Target, a galectin from Otomorpha (possibly a single domain of the protein): MALRFEASCPDGLCPGWSIIVRGQPTSEANKFEINFLCDQDDRIAFHFNPRFTESDIVCNSFLANQWGQEERCTNFPFGTDEHFQIEIDSDDDNFHVYIDDTKIMQYKHRVKDLKTITKVQVVNDINISSVEITRKHFC

Starting design, a 67-residue minibinder: QRRVAYARTPDGTERVPLVEETGDEDTVTRIFEYDDPDFTVRIERTYERDADGRFRLARFVQRFRRR

Predicted starting complex, target first:
Amino acid sequence: MALRFEASCPDGLCPGWSIIVRGQPTSEANKFEINFLCDQDDRIAFHFNPRFTESDIVCNSFLANQWGQEERCTNFPFGTDEHFQIEIDSDDDNFHVYIDDTKIMQYKHRVKDLKTITKVQVVNDINISSVEITRKHFC
Amino acid sequence: QRRVAYARTPDGTERVPLVEETGDEDTVTRIFEYDDPDFTVRIERTYERDADGRFRLARFVQRFRRR
């Protein structure tokens, strides 16, 4: 596990925050993850996991010391050695994921107390050029 | 308590100095910079004054520039 970026917002990152990750896959990339975590415990509210070896985006949550049901997105818009932009926004009901400004998927909240989602991390086979975390003006 | 004049490196072991501060009475952006072996890392934190008159974090940007 190679931690590439981590940031915490004690007031919560959901709803109404946007994260934008710009970068590209590492050489021979296998997988990378963007995780939204509940700080102070081991819960993962949203695990966003592009897998190059499977050409698939795998999403899940880690609650009560176990993984839930996988949600998979077979629209895999990542190319070898290509820069990308991933935007993840949240509202009261879902995370929304955009890659290069195209809507890719959404993920219904499994953690219902959204204020407990306070940390975001980027892990493994990605070279990051920038991460931008912004509170939406009207949220 | 707040009033942080610096940020920390990703591993949390060192504080990163403030290199620039801009803004007005309602918005403050603080910029921190450090070098690691492969990158210059620039961290920007923007705070906005809320209805109570207190600043709170509104934007965070981290950029990695390969050297």

The site lay along the target strand running from Asn127 to Arg135 and the neighbouring segment around Phe5. All structures were predicted and all binding outcomes inferred from them, with nothing measured.

Strand 6 of the starting binder paired with the target strand, its Ala58, Phe60, Gln62 and Phe64 forming backbone hydrogen bonds with target Arg135, Ile133, Val131 and Ser129, respectively. Side chains added nonpolar packing, and salt bridges joined binder Glu48 to target Arg135 and binder Arg59 to target Glu132. Every replacement below was made in the binder.

The predicted affinity of the Arg56→Trp + Phe64→Met variant, set against the starting design, came out behind. Arg56 had held a positive charge near target Arg135, while Phe64 had rested against target Ile128 and Ser129. Removing a repulsion can help, but this variant could not be placed reliably on the target, and neither replacement could be singled out.

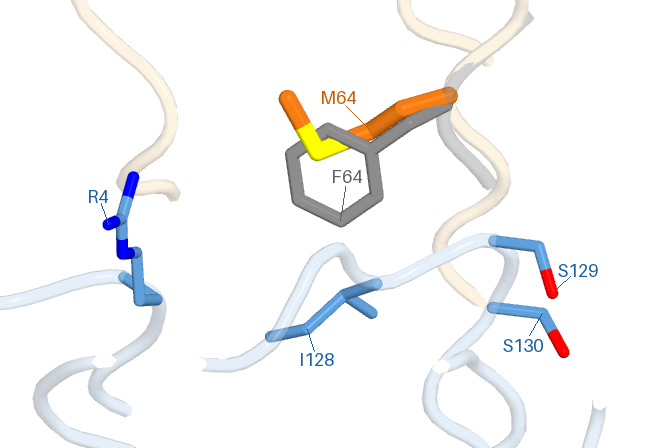
Phe64→Met beside target Arg4, Ile128 and Ser129, with the old side chain gray, the new one orange and target residues blue. Throughout, dashed lines are the polar contacts of just the one model drawn; the text counts only contacts that most of the models share.

The Phe64→Leu variant was expected to bind less tightly than the starting design. Leucine kept the position hydrophobic but substituted a branched side chain for the flat ring beside target Ile128 and Ser129. It may have fitted less well, although the modelled complex was too uncertain to show this.

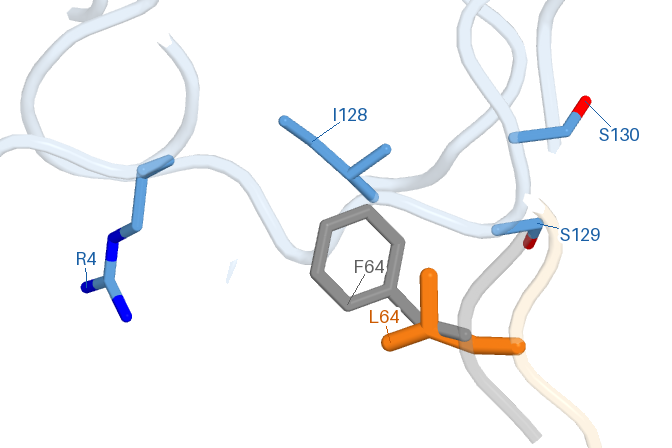
Phe64→Leu with target Arg4, Ile128, Ser129 and Ser130.

What Arg59→Pro produced was weaker predicted binding, again without a dependable binding geometry. Proline could not form the salt bridge with target Glu132. It also lacks a backbone NH and suits strands poorly, so it may have distorted the segment that paired with the target.

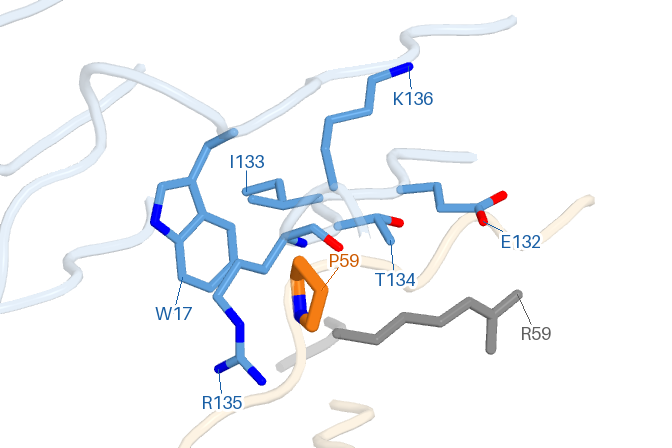
Arg59→Pro laid onto the earlier design's pose, near target Trp17 and Glu132 to Lys136.

The computed affinity of the Glu48→Ala variant came out about even with the starting design, which was retained. Alanine on strand 5 gave up the salt bridge with target Arg135. That pair apparently contributed little, as is common when water competes for charged groups.

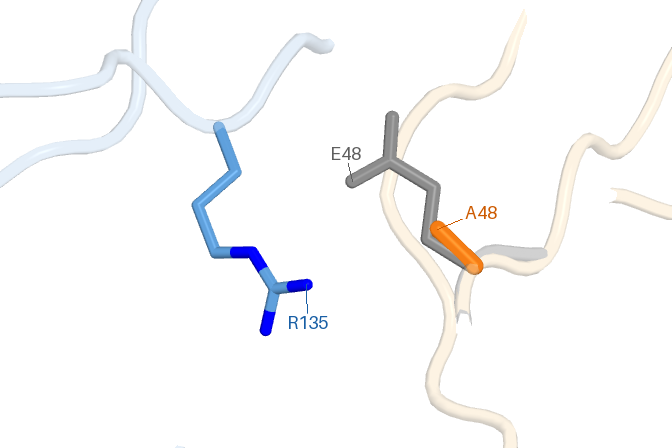
Glu48→Ala beside target Arg135.

The Thr40→Gly variant was predicted to bind more tightly than the starting design and became the best design so far. Neither residue at this strand 5 position touched the target consistently, so direct contacts did not explain the gain. In the new model, Leu57 lay against target Cys9, while Glu48 and Arg59 only grazed the target.

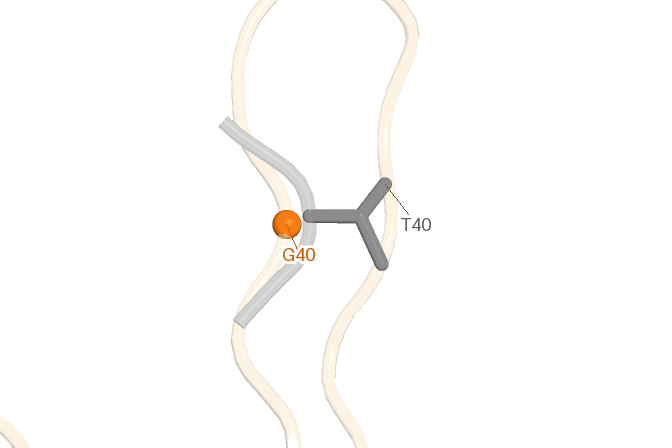
Thr40→Gly, with no target residue close enough to be drawn.

What Phe60→Asp + Phe64→Ile produced was essentially unaltered predicted binding, and the pair was not kept. Asp60 lost the ring's packing against target Phe5, Ala7 and Ile133, whereas Ile64 still met target Ile128. Both kept their backbone hydrogen bonds, which may explain why a charge was tolerated beside so nonpolar a patch.

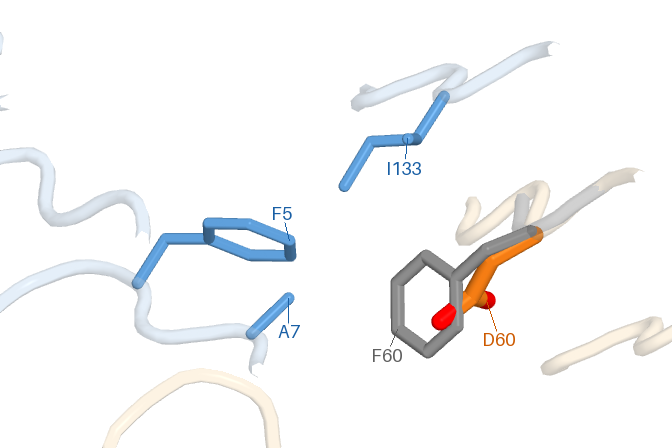
Phe60→Asp with target Phe5, Ala7 and Ile133.

The modelled affinity of the Leu57→Lys variant fell behind that of the best design so far. Lysine hydrogen-bonded to the backbone of target Ser8, and its own backbone bonded to target Arg135, but leucine's packing against target Cys9 was lost. The polar contacts seemed a poor exchange for a hydrophobic fit.

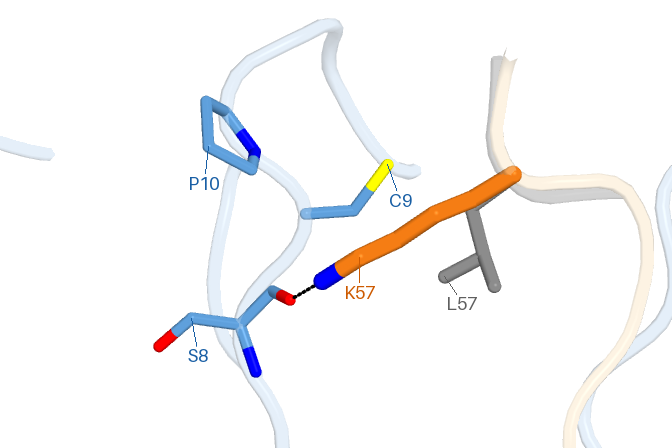
Leu57→Lys near target Ser8, Cys9 and Pro10.

The Glu48→Asp + Leu57→Val variant was expected to bind far less tightly than the best design so far. Asp48 lost the glancing contact with target Arg135 and His137, Val57 only brushed target Cys9 and Trp17, and the binder shifted on the target. Since alanine had been tolerated at position 48, the shorter reach of valine was the likelier cause, though it was not tested alone.

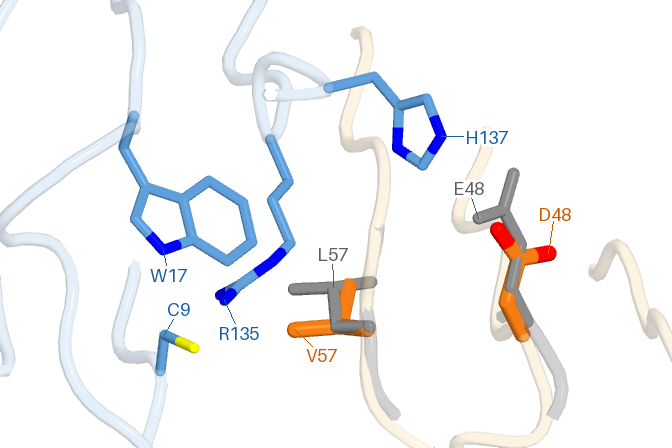
Leu57→Val + Glu48→Asp with target Cys9, Trp17, Arg135 and His137.

Phe39→Trp left predicted binding about where it had been and was not carried forward. Neither ring at this strand 5 position made lasting contact with the target, so the added aromatic surface presumably had nothing there to engage.

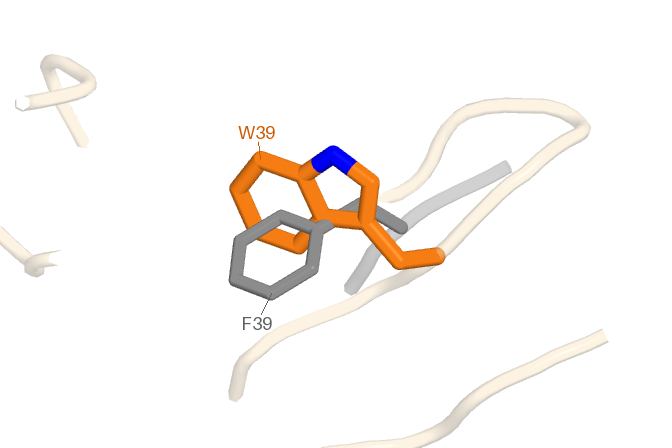
Phe39→Trp, with no target residue within drawing range.

The predicted affinity of the Glu48→Lys + Ala58→Asn variant came out roughly level with the best design so far, which stayed unchanged. Lys48 lost the marginal contact with target Arg135 and His137. Asn58 preserved the hydrogen bond to target Arg135, which ran between backbones and so did not directly involve the side chain.

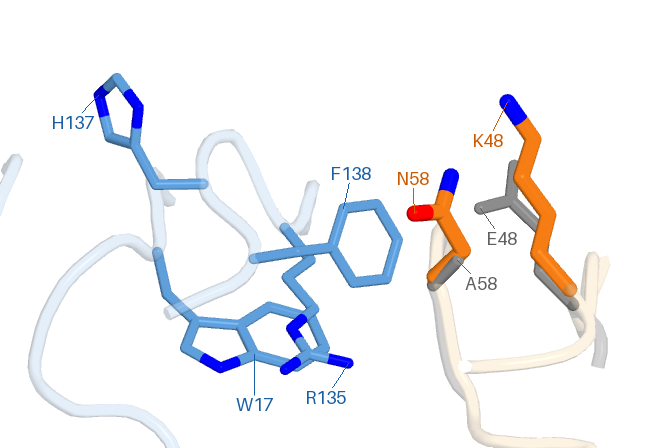
Ala58→Asn + Glu48→Lys near target Trp17, Arg135, His137 and Phe138.

The Phe64→Thr variant was expected to bind about as well as the best design so far and was not adopted. Threonine lost the packing against target Ile128 but held the backbone bond to target Ser129. A ring was therefore not essential in this background, perhaps because threonine's preference for strands offset the lost contact.

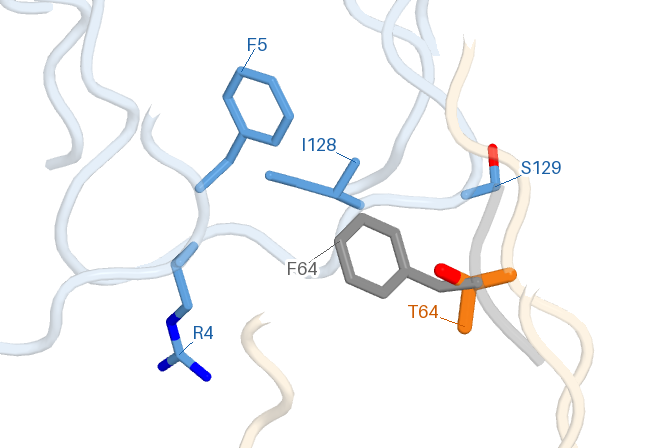
Phe64→Thr with target Arg4, Phe5, Ile128 and Ser129.

What Arg59→Ala + Phe60→Tyr produced was much weaker predicted binding. Ala59 settled against target Thr134, which arginine had only skimmed, and Tyr60 kept target Phe5 and Ile133 but lost Ala7. Elsewhere, binder Arg8 gained a salt bridge with target Glu6, and Leu57 met target Trp17. These contacts did not account for so large a loss. A poorly accommodated hydroxyl or the missing positive charge might have contributed.

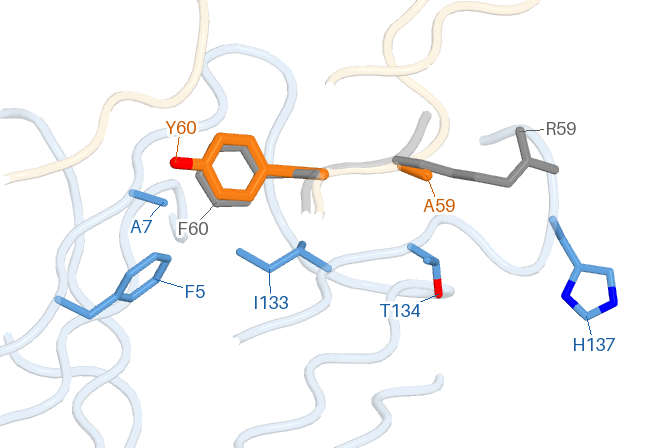
Phe60→Tyr + Arg59→Ala with target Phe5, Ala7, Ile133 and Thr134.

The computed affinity of the Leu57→Tyr variant, set against the best design so far, came out behind. Tyrosine still lay against target Cys9, and its backbone gained a hydrogen bond to target Arg135, so no lost contact explained the result. Together with the lysine and valine variants, it suggested a preference for leucine's size and shape.

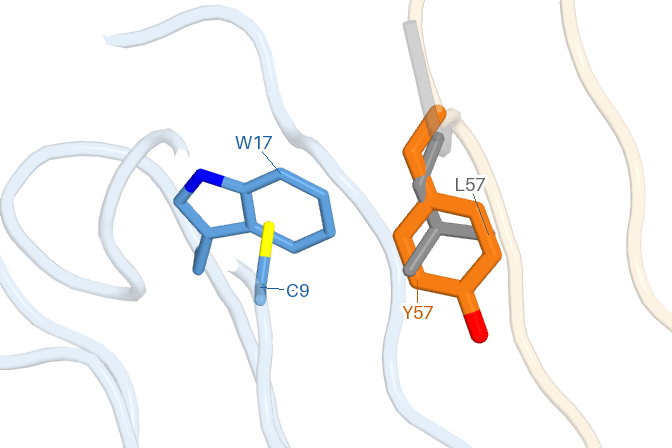
Leu57→Tyr beside target Cys9 and Trp17.

The Phe60→Ile + Phe64→Tyr variant was predicted to bind more tightly than the best design so far, and both replacements were carried forward. Ile60, a good strand former, kept the packing and backbone bond with target Ile133 while giving up Phe5 and Ala7. Tyr64 covered target Ile128 and Ser129 and added a hydrogen bond to the backbone of target Arg4. Either replacement, or both, could have supplied the gain.

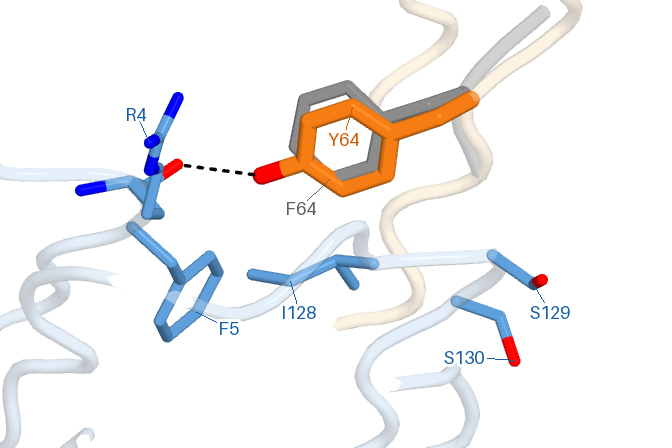
Phe64→Tyr with target Arg4, Phe5 and Ile128 to Ser130.

What Val28→Leu + Tyr64→Phe produced was little change in predicted binding, and neither replacement was kept. Position 28 had no stable target contact before or after. Phe64 retained the ring's packing but lost the hydrogen bond to target Arg4, while binder Arg8 picked up contacts with target Leu3 and Arg4. The hydroxyl thus seemed dispensable, unless the other changes masked its loss.

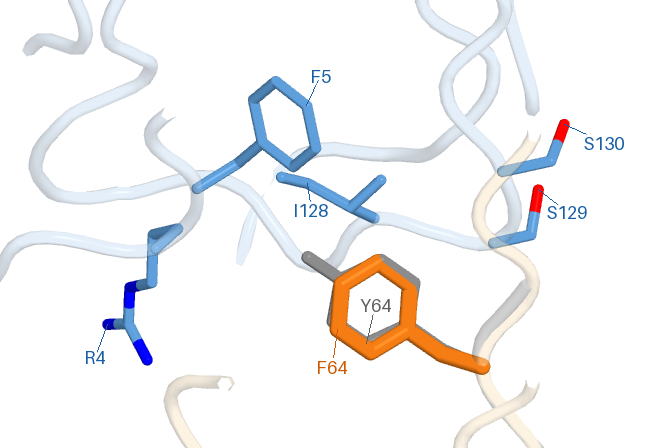
Tyr64→Phe near target Arg4, Phe5, Ile128 and Ser129.

The modelled affinity of the Tyr64→Leu variant trailed that of the best design so far. Leucine kept the contact with target Ile128 and the backbone pairing, but lost both the packing against target Ser129 and the hydrogen bond to target Arg4. It had now fared poorly in two backgrounds, possibly because it offered neither a ring's broad face nor the strand preference of threonine and isoleucine.

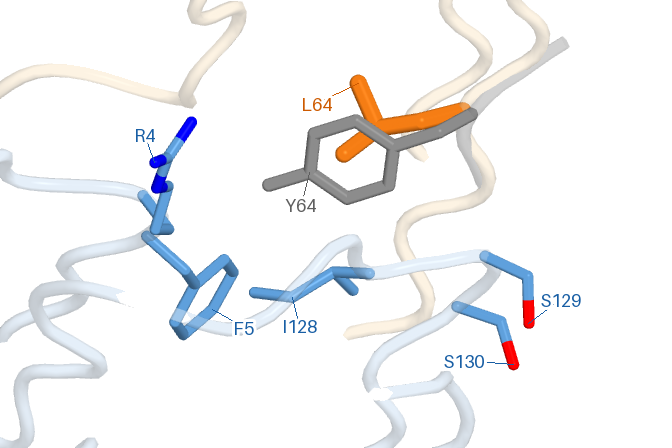
Tyr64→Leu beside target Arg4, Phe5, Ile128 and Ser129.

The Arg8→Tyr + Gln62→Ala variant was expected to bind more tightly and became the best design so far. Whereas Arg8 on strand 1 had made no persistent contact, Tyr8 lay across target Leu3, Arg4, Phe5 and Glu6. Ala62 kept glutamine's contact with target Phe5 and its backbone bond to Val131. Binder Arg66 also reached target Asn127, while Tyr64 lost its bond to target Arg4. The new aromatic packing was a plausible source of the gain, perhaps with alanine making room, but the replacements were not separated.

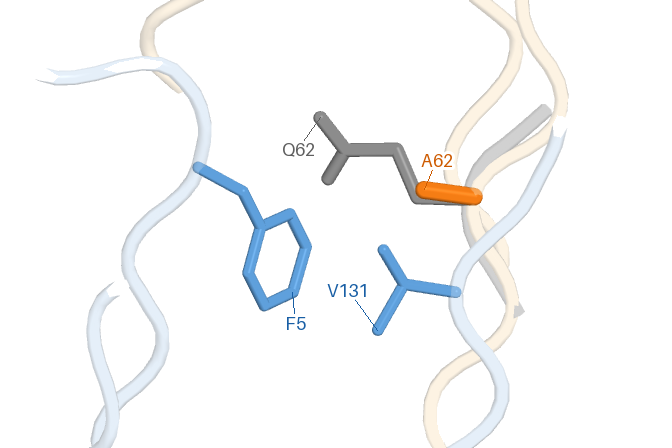
Gln62→Ala with target Phe5 and Val131.

What Ile31→Thr produced was tighter predicted binding, and it was carried forward. This strand 4 position had no sustained contact with the target as either isoleucine or the smaller, more polar threonine. The effect was presumably indirect, and the contacts at that position did not explain it.

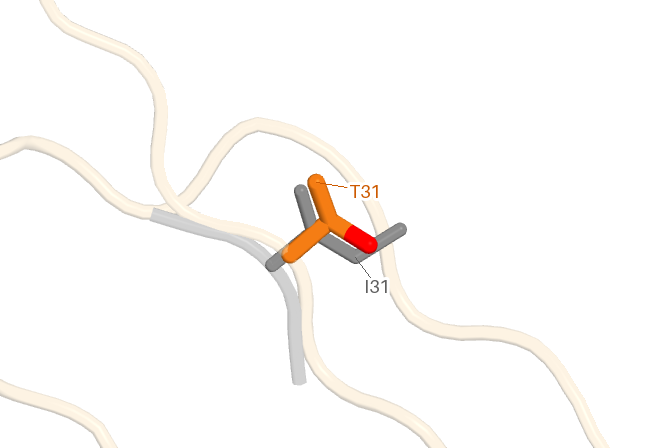
Ile31→Thr, with no target residue near enough to be shown.

The predicted affinity of the Tyr8→Leu + Glu48→Ser variant came out behind the best design so far. Leu8 still touched target Leu3, Arg4 and Phe5 but no longer Glu6, and Ser48 lost the salt bridge with target Arg135, which had re-formed by this stage. Hydrogen bonds from binder Leu57 to target Arg135 and from binder Arg66 to target Ile128 disappeared, although Tyr64 regained its bond to target Arg4. Earlier tolerance at position 48 pointed to the loss of the ring as the cause, without proving it.

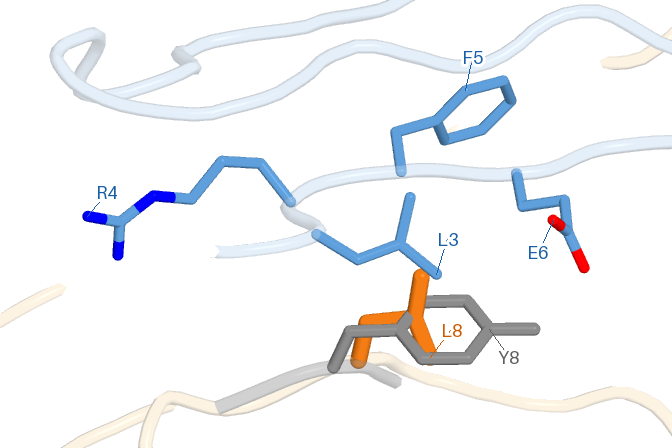
Tyr8→Leu with target Leu3, Arg4, Phe5 and Glu6.

The best design overall carried Arg8→Tyr + Ile31→Thr + Thr40→Gly + Phe60→Ile + Gln62→Ala + Phe64→Tyr. It was predicted to bind far more tightly than the starting design, and its interface was modelled with confidence.

Final design: QRRVAYAYTPDGTERVPLVEETGDEDTVTRTFEYDDPDFGVRIERTYERDADGRFRLARIVARYRRR

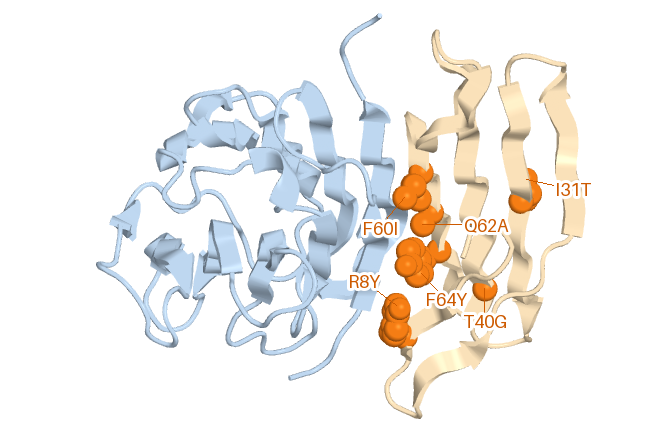
The whole final complex, with the target pale blue, the binder pale orange and the side chains that differ from the start as orange spheres.

Overall, the predictions favored a binder whose positions 58, 60, 62 and 64 paired by their backbones with the target strand from Arg135 to Ser129, with side-chain packing at both ends. At one end they favored leucine at position 57 against target Cys9. At the other they favored tyrosine or phenylalanine at position 64 over target Ile128 and Ser129, although threonine was tolerated. Isoleucine at 60 against target Ile133, a small alanine at 62 against target Phe5, and tyrosine at 8 across target Leu3 to Glu6 all belonged to improved variants, each as part of a pair. Gly40 and Thr31 each helped without steady target contact.

Around this core, binder Arg56 formed a salt bridge with target Asp11, Arg59 and Val61 engaged target Glu132, and Arg66 met target Asn127 and Ile128. Binder Glu48 paired with target Arg135, though it had seemed dispensable when replaced alone. The predictions disfavored proline at position 59 in the pairing strand, leucine at 64, and lysine or tyrosine at 57. The largest predicted losses came from Glu48→Asp + Leu57→Val and from Arg59→Ala + Phe60→Tyr.